# Nanobody variants against a Nocardia DUF6968 protein

The target is the DUF6968 domain-containing protein from Nocardia cyriacigeorgica.

Target sequence: MRMREFLGSPIAVRELTKDGHPVTVEIAQPDELDGGGGYGCSIRITGLPGPARVTTIGGLDSVHALTLALVWADQVLTQEGCLWEGNPHLGFAPGSNQ

Starting nanobody, numbered sequentially along the chain: QVQLVESGGGLVQPGGSLRLSCAASGFTFSNYYMNWVRQPPGKGLEWVSDISASGKRTTYADSVEGRFTIIRDNDKKMVYLQMTSLKTEDTAVYYCARGAPEPGDFLIYYDYDYEGQGTQVTVSS

Here is the predicted structure of the unmutated complex.
């Protein structure tokens, strides 16, 4: 399949809101992509319109994949208009942790 | 609400050409990969092509490469499939499908969904 299934418990979870409704972001442990050649880090987003979505972000190793997944999540969820404890600064990416 | 509406299908002879259109609404179209998939009679879905959010990257299934061209117009929120040199094995219902968001240059793997009824392409003598 094109997408990896989100397996097991997440290693990190963040609760956001959009228009007063909960949005949950779950981050999976980075692991090696099928066929080698890199690592992937899956993000599951629940609470946006439509079904829950899982996206896997690729990187050169587990740290790189995790870092890119957090940047991806920050950008996507900011564009969706999500708030973190009422703050539009979501705090996923370096420099956005403040 | 996400909506994808396919059109432009029809009956065409082998060697002919056809252009499919997909109108998108209900999401920020310019942030998403877009896909064409097809379902031949009595068979499962077959991926045909995708295009990145900016339109700079396109990929094709081996069976259609060189004959089909995927195009998008982010201002009009449209994706197209220009088909040439059509073969009888291209007969299928064609669906436009939304991929994952791509707000930047990420290597992503995703599942896609399709929201419309599709458009029938029939290639027959």
């Amino acid at each position: 399949m094109r997408m990896r299934e989100f397996l097991g418990s997440p290693i990190a979870v963040r609760e956001l809101t959009k228009d007063g409704h909960p949005v949950t972001v779950e981050i999976a442990q980075p692991d090696e992509l099928d066929g080698g050649g890199g690592y992937g880090c899956s993000i599951r987003i629940t609470g946006l319109p439509g079904p829950a979505r899982v996206t896997t972000i690729g990187g050169l190793d587990s740290v790189h994949a995790l870092t890119l997944a957090l940047v991806w999540a920050d950008q996507v969820l900011t564009q969706e208009g999500c708030l973190w404890e009422g703050n539009p600064h979501l705090g996923f990416a370096p420099g956005s942790n403040q | 609400q996400v909506q994808l509406v396919e059109s432009g299908g029809g009956l065409v002879q082998p060697g002919g050409s056809l252009r499919l259109s997909c109108a998108a609404s209900g999401f920020t179209f310019s942030n998403y990969y877009m896909n064409w998939v097809r379902q031949p009679p009595g068979k499962g879905l077959e991926w045909v092509s995708d295009i990145s959010a900016s339109g700079k990257r396109t990929t094709y299934a081996d069976s259609v490469e060189g004959r089909f061209t995927i195009i998008r117009d982010n201002d009009k929120k449209m994706v197209y499939l220009q088909m040439t040199s059509l073969k009888t094995e291209d007969t299928a219902v064609y669906y436009c499908a939304r991929g994952a968001p791509e707000p930047g240059d990420f290597l992503i793997y995703y599942d896609y969904d399709y929201e419309g009824q599709g458009t029938q392409v029939t290639v027959s003598s």

All structures and effects on binding described here are computed predictions, not measurements.

## Round 1

The binder's Tyr109, in its CDR3 loop, rests against target Leu33 and Thr56 and shares a backbone hydrogen bond with the latter. Mutating tyrosine 109 to isoleucine leaves the predicted hold looser than that of the starting design, which remains the current lead. The variant cannot be placed reliably on the target, so contacts offer no explanation.

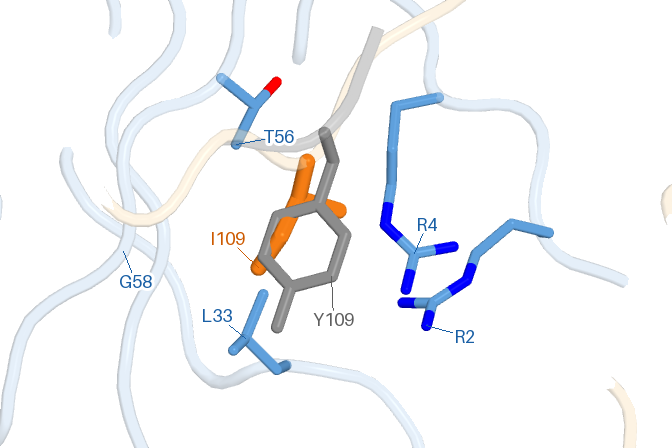
Tyrosine 109 (gray) to isoleucine (orange), with target residues including Leu33 and Thr56 in blue. Only one of the repeated predictions is pictured each time, with dashes for its possible hydrogen bonds; the text follows the consensus of the predictions, so the two can differ.

## Round 2

Two mutations come together: glutamate 102 to aspartate and aspartate 111 to glutamate. Glu102 has no steady target contact, while Asp111 lies against target Met3. Adding the pair should make binding much tighter, and the variant becomes the current lead.

Asp102 still has no steady partner, and Glu111 still meets target Met3. Elsewhere, binder Pro103 gains target Trp72, binder Phe106 trades target Gln75 for Ile57 and Leu68, and binder Ile108 loses target Thr55. Better hydrophobic packing may explain the gain, though neither mutation can be credited alone.

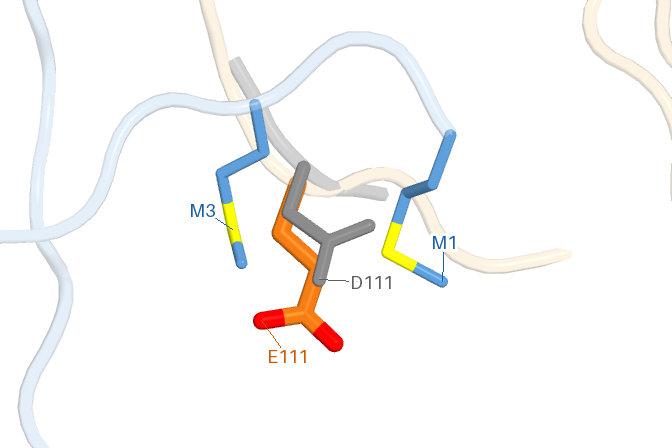
Aspartate 111 to glutamate, beside target Met1 and Met3.

## Round 3

This round changes aspartate 50 to tyrosine and tyrosine 110 to histidine. Asp50 forms a salt bridge with target Arg2; Tyr110 lies against target Arg53 and Thr55 and hydrogen-bonds to the arginine. Predicted binding goes down sharply.

Neither new residue holds a target contact, and nearby packing shifts, with binder Phe106 leaving target Ile57 for Gln75. The lost salt bridge may contribute, but the two effects cannot be separated.

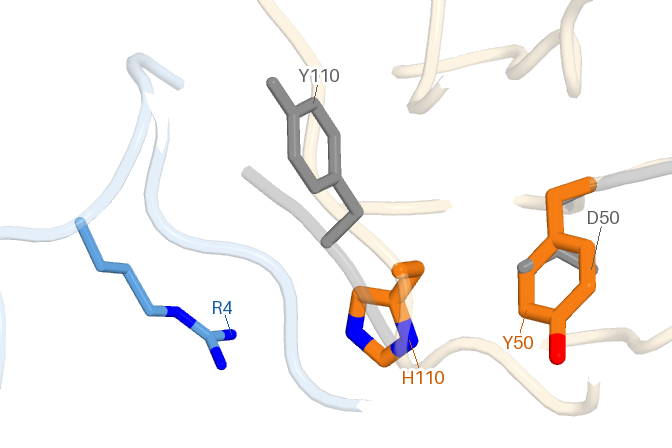
Tyrosine 110 to histidine and aspartate 50 to tyrosine, with target Arg4 and the old binder laid onto the new pose.

## Round 4

Binder Ala100 only grazes target Thr55. When alanine 100 to glutamine is introduced, the modelled complex is much weaker than the current lead's. No dependable binding arrangement emerges, perhaps because the longer side chain lacks room.

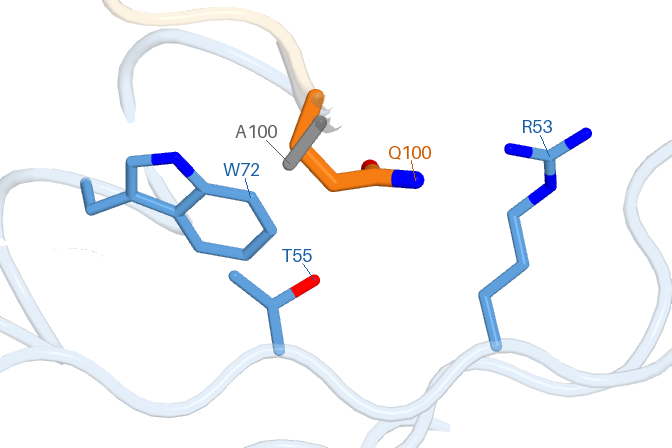
Alanine 100 to glutamine, near target Arg53, Thr55 and Trp72.

## Round 5

Proline 101 to methionine is paired with tyrosine 110 to asparagine. Pro101 touches target Val76 and hydrogen-bonds through its backbone to target Trp72, while Tyr110 engages target Arg53 and Thr55. The pair is roughly neutral for predicted binding, and the current lead stays.

Met101 keeps both of proline's interactions, whereas Asn110 retains only target Thr55. Both mutations could be harmless, or their effects could cancel.

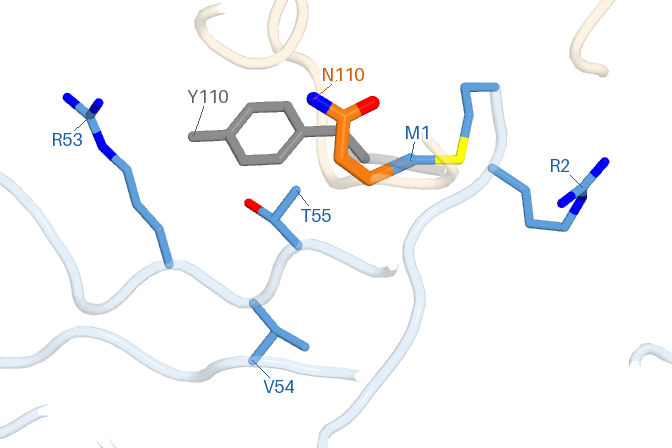
Tyrosine 110 to asparagine, near target Arg53 and Thr55.

## Round 6

In the current lead, Tyr109 contacts target Arg2, Leu33 and Thr56. Mutating tyrosine 109 to aspartate leaves the predicted hold far looser. The binder's placement becomes uncertain; a short, charged side chain is probably a poor neighbor for the target's leucine.

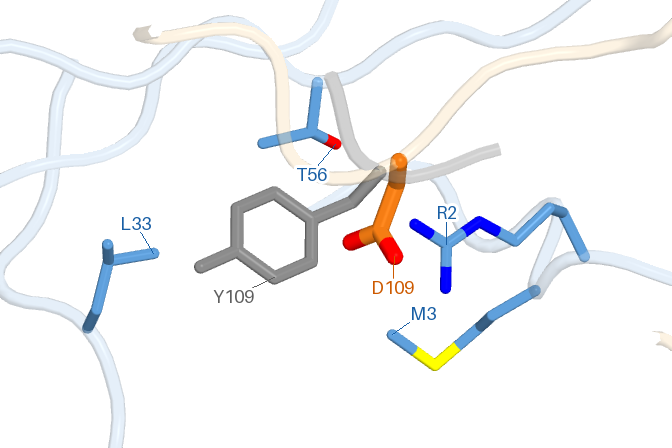
Tyrosine 109 to aspartate, with target Arg2, Leu33 and Thr56.

## Round 7

Tyrosine 109 to glutamine replaces the same ring, beside target Arg2, Leu33 and Thr56, with a neutral amide. This should make binding much weaker. No reliable complex is modelled, suggesting that a flexible polar side chain suits this spot poorly even without a charge.

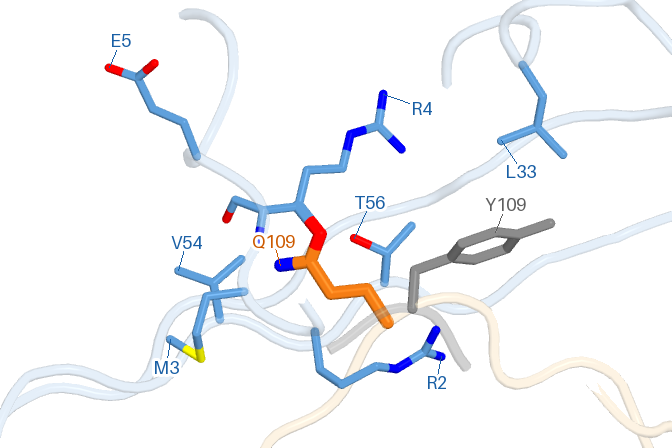
Tyrosine 109 to glutamine, with target Arg2, Leu33 and Thr56.

## Round 8

Binder Pro101 sits against target Val76, its backbone bonded to target Trp72. With proline 101 to leucine, predicted binding drops steeply, and the binder has no well-defined position. Proline may help shape the loop. Since methionine keeps the contacts in round 5, leucine's branching may also matter.

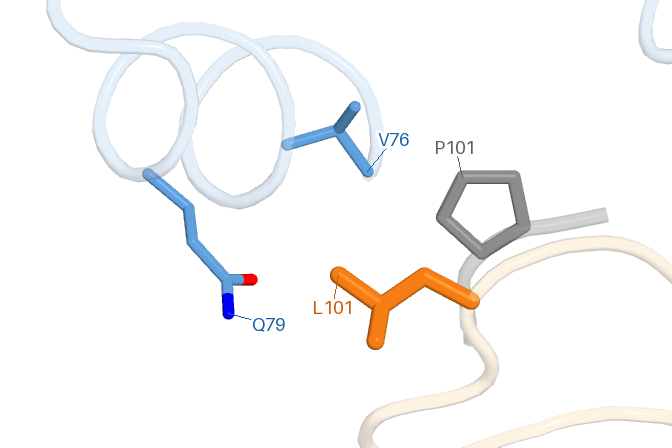
Proline 101 to leucine, beside target Val76 and Gln79.

## Round 9

Alanine 100 to asparagine enlarges the residue that brushes target Thr55. When it is introduced, the predicted complex is much weaker and its geometry unclear. Together with the glutamine result, this suggests little tolerance for added bulk or polarity here.

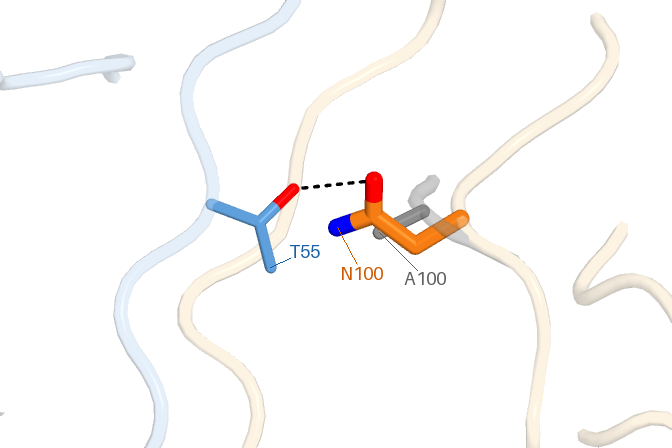
Alanine 100 to asparagine, next to target Thr55.

## Round 10

Binder Phe106 nestles among target Ile57, Leu68, Val71 and Trp72, a hydrophobic patch spanning a strand and a helix. Phenylalanine 106 to tryptophan is strongly unfavorable for predicted binding. The variant finds no convincing fit, plausibly because the double ring is too large for the patch.

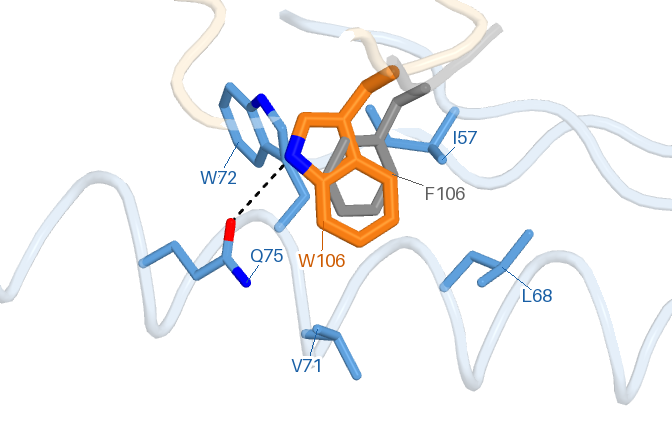
Phenylalanine 106 to tryptophan, among target Ile57, Leu68, Val71 and Trp72.

## Round 11

Binder Glu111 leans on target Met3. Mutating glutamate 111 to leucine leaves the modelled hold far looser, with no trustworthy contacts to inspect. Leucine might seem a natural partner for methionine, but nearby target Arg53 and Thr55 may favor a polar or acidic residue.

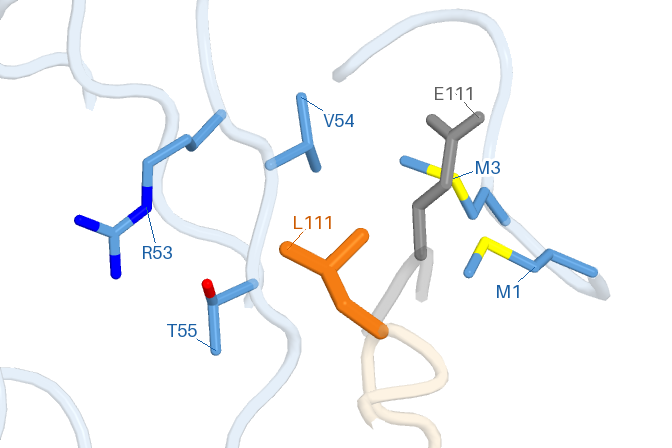
Glutamate 111 to leucine, with target Met3, Arg53 and Thr55.

## Round 12

Leucine 107 to phenylalanine accompanies tyrosine 109 to tryptophan. Leu107 touches target Gly58 and pairs with its backbone; Tyr109 does likewise with target Thr56 and also meets target Arg2 and Leu33. Adding both is expected to weaken binding.

The backbone bonds survive, but Phe107 stops packing against target Gly58, Trp109 exchanges target Arg2 and Leu33 for Met1, and binder Phe106 loses target Ile57. The larger rings seem to fit less snugly, though either could be responsible.

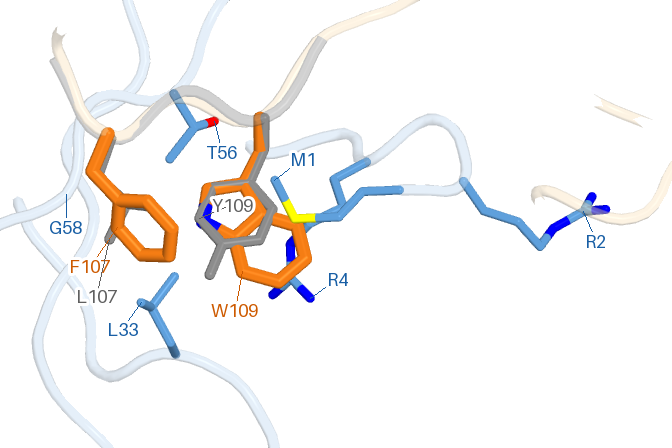
Tyrosine 109 to tryptophan and leucine 107 to phenylalanine, with target Met1, Leu33, Thr56 and Gly58.

## Round 13

The mutations are isoleucine 108 to proline and aspartate 113 to glutamate. Ile108 contacts target Ile57, and Asp113 forms a salt bridge with target Arg53. Predicted binding falls a long way, and no clear binding mode remains.

Proline may distort the stretch whose backbone pairs with the target strand, but the longer acid at 113 could also contribute.

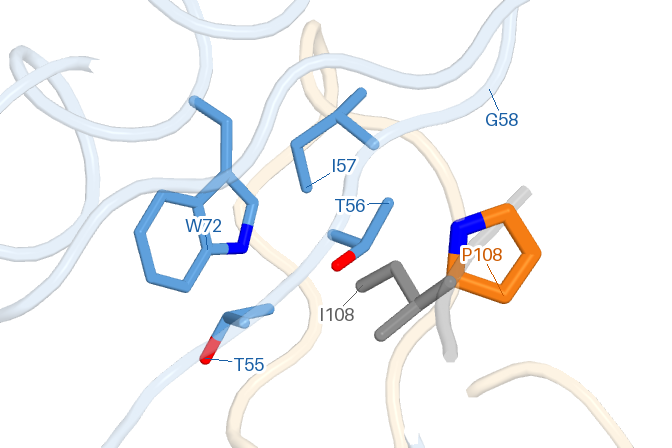
Isoleucine 108 to proline, with the variant laid onto the earlier design's pose beside target Thr55 to Gly58 and Trp72.

## Round 14

Tyrosine 110 to asparagine now comes alone, removing the ring that lies on target Arg53 and Thr55 and its hydrogen bond to the arginine. With it, the predicted complex is tighter, and this variant becomes the current lead.

Asn110 only skims target Arg2, and binder Phe106 loses target Ile57, so the contacts do not explain the gain. The result suggests that methionine at 101 offsets this benefit in round 5.

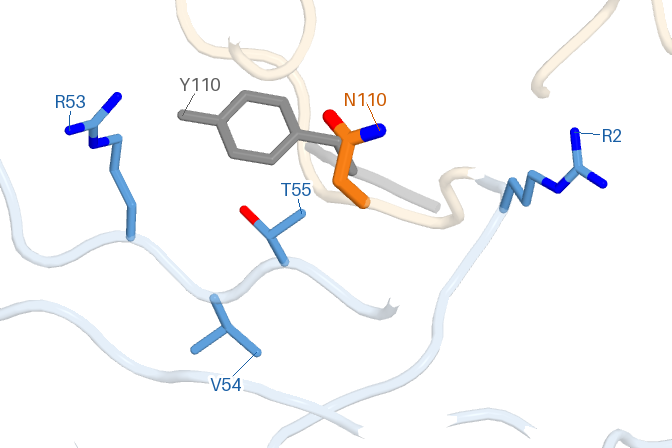
Tyrosine 110 to asparagine, with target Arg2, Arg53 and Thr55.

## Round 15

Binder Tyr109 now touches target Leu33, Thr56 and Gly58. Tyrosine 109 to valine is favorable for predicted binding and is carried into the current lead.

Val109 keeps the packing with target Leu33 and Thr56 and the backbone bond to Thr56. Valine favors extended backbones, which may suit pairing with the target strand. The similar isoleucine fares worse in round 1, so either its extra carbon or the different surrounding loop sequence may matter.

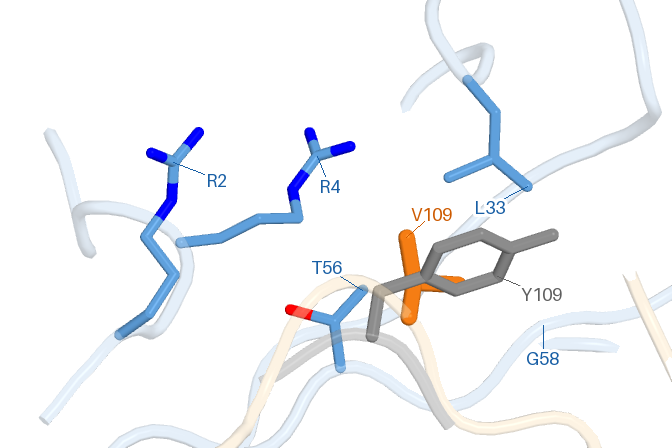
Tyrosine 109 to valine, with target Leu33, Thr56 and Gly58.

## Round 16

Binder Pro101 still engages target Trp72 and Val76. Mutating proline 101 to glutamate leaves the predicted hold much looser than the current lead's. The binder cannot be positioned with confidence; the mutation probably costs loop rigidity while bringing a charge close to the target's nonpolar valine.

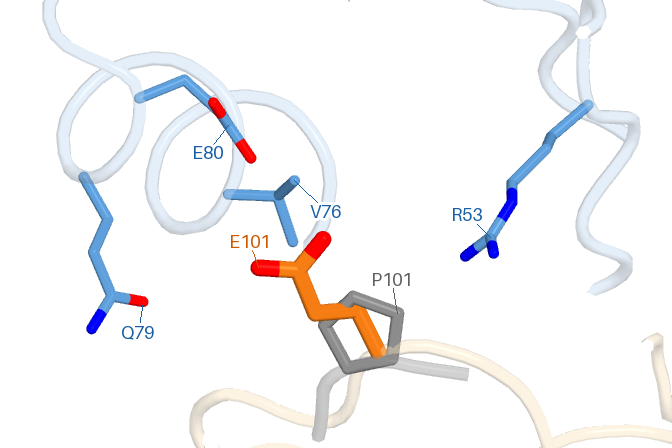
Proline 101 to glutamate, near target Arg53, Val76, Gln79 and Glu80.

## Round 17

In the current lead, Phe106 contacts target Ile57, Leu68, Val71 and Trp72. Changing phenylalanine 106 to isoleucine should make binding far weaker. As with tryptophan, no reliable fit appears, which suggests the patch needs the phenyl ring's size and shape as well as its hydrophobicity.

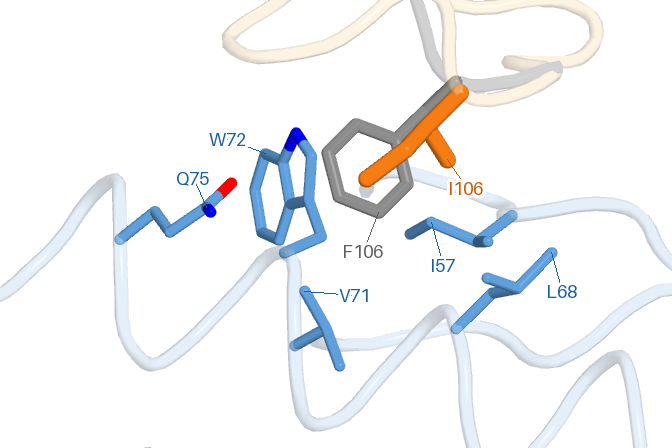
Phenylalanine 106 to isoleucine, among target Ile57, Leu68, Val71 and Trp72.

## Round 18

Glutamate 111 to serine is combined with tyrosine 112 to arginine. Glu111 now forms a salt bridge with target Arg53 and a hydrogen bond with target Thr55, while Tyr112 lies against target Arg2 and pairs with its backbone. Predicted binding goes down, and the current lead stays.

Ser111 still touches target Thr55 but offers target Arg53 only a hydrogen bond. Arg112 loses the backbone pairing and just brushes target Met3, and binder Asp113 leaves target Met1. Removing an acid and adding a base near target arginines probably hurts, though neither mutation is tested alone.

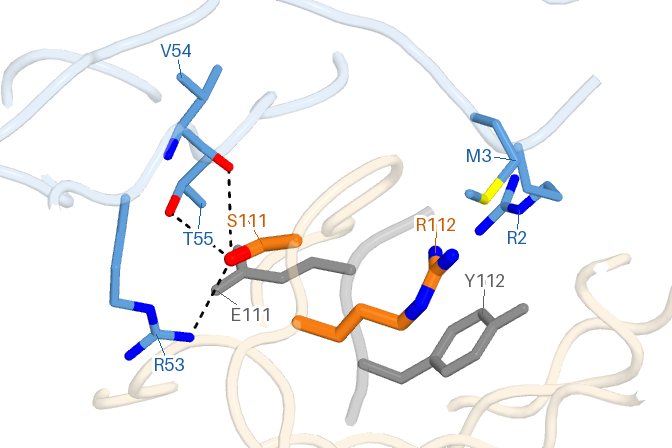
Glutamate 111 to serine and tyrosine 112 to arginine, with target Arg2, Met3, Arg53 and Thr55.

## The overall best design

The round 15 variant ranks highest, with predicted binding far better than the start's. It carries glutamate 102 to aspartate, tyrosine 109 to valine, tyrosine 110 to asparagine and aspartate 111 to glutamate.

Final sequence: QVQLVESGGGLVQPGGSLRLSCAASGFTFSNYYMNWVRQPPGKGLEWVSDISASGKRTTYADSVEGRFTIIRDNDKKMVYLQMTSLKTEDTAVYYCARGAPDPGDFLIVNEYDYEGQGTQVTVSS

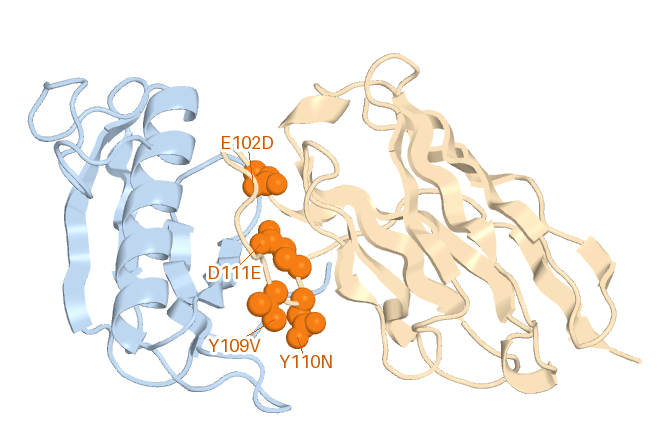
The whole final complex, with the target pale blue, the binder pale orange and side chains that differ from the start as orange spheres.

## What this target wants from a binder

The predictions favor a CDR3 that covers the target's helix and pairs with its strand. Binder Pro101 and Pro103 meet the helix around target Trp72 and Val76, and a phenylalanine at 106 fills the neighboring hydrophobic patch. Nonpolar Leu107, Ile108 and Val109 follow the strand, with backbone bonds to target Gly58 and Thr56.

Further along, they favor asparagine over tyrosine at binder position 110 and an acid at 111 that reaches target Arg53. The backbones of binder Asn110 and Tyr112 pair with target Met3 and Arg2, respectively.

The predictions disfavor larger amides at binder position 100, leucine or glutamate at 101, tryptophan or isoleucine at 106, aspartate or glutamine at 109, and leucine at 111. Losing Asp50, enlarging 107 and 109, or placing proline at 108 or arginine at 112 also looks risky, though that evidence comes only from paired mutations.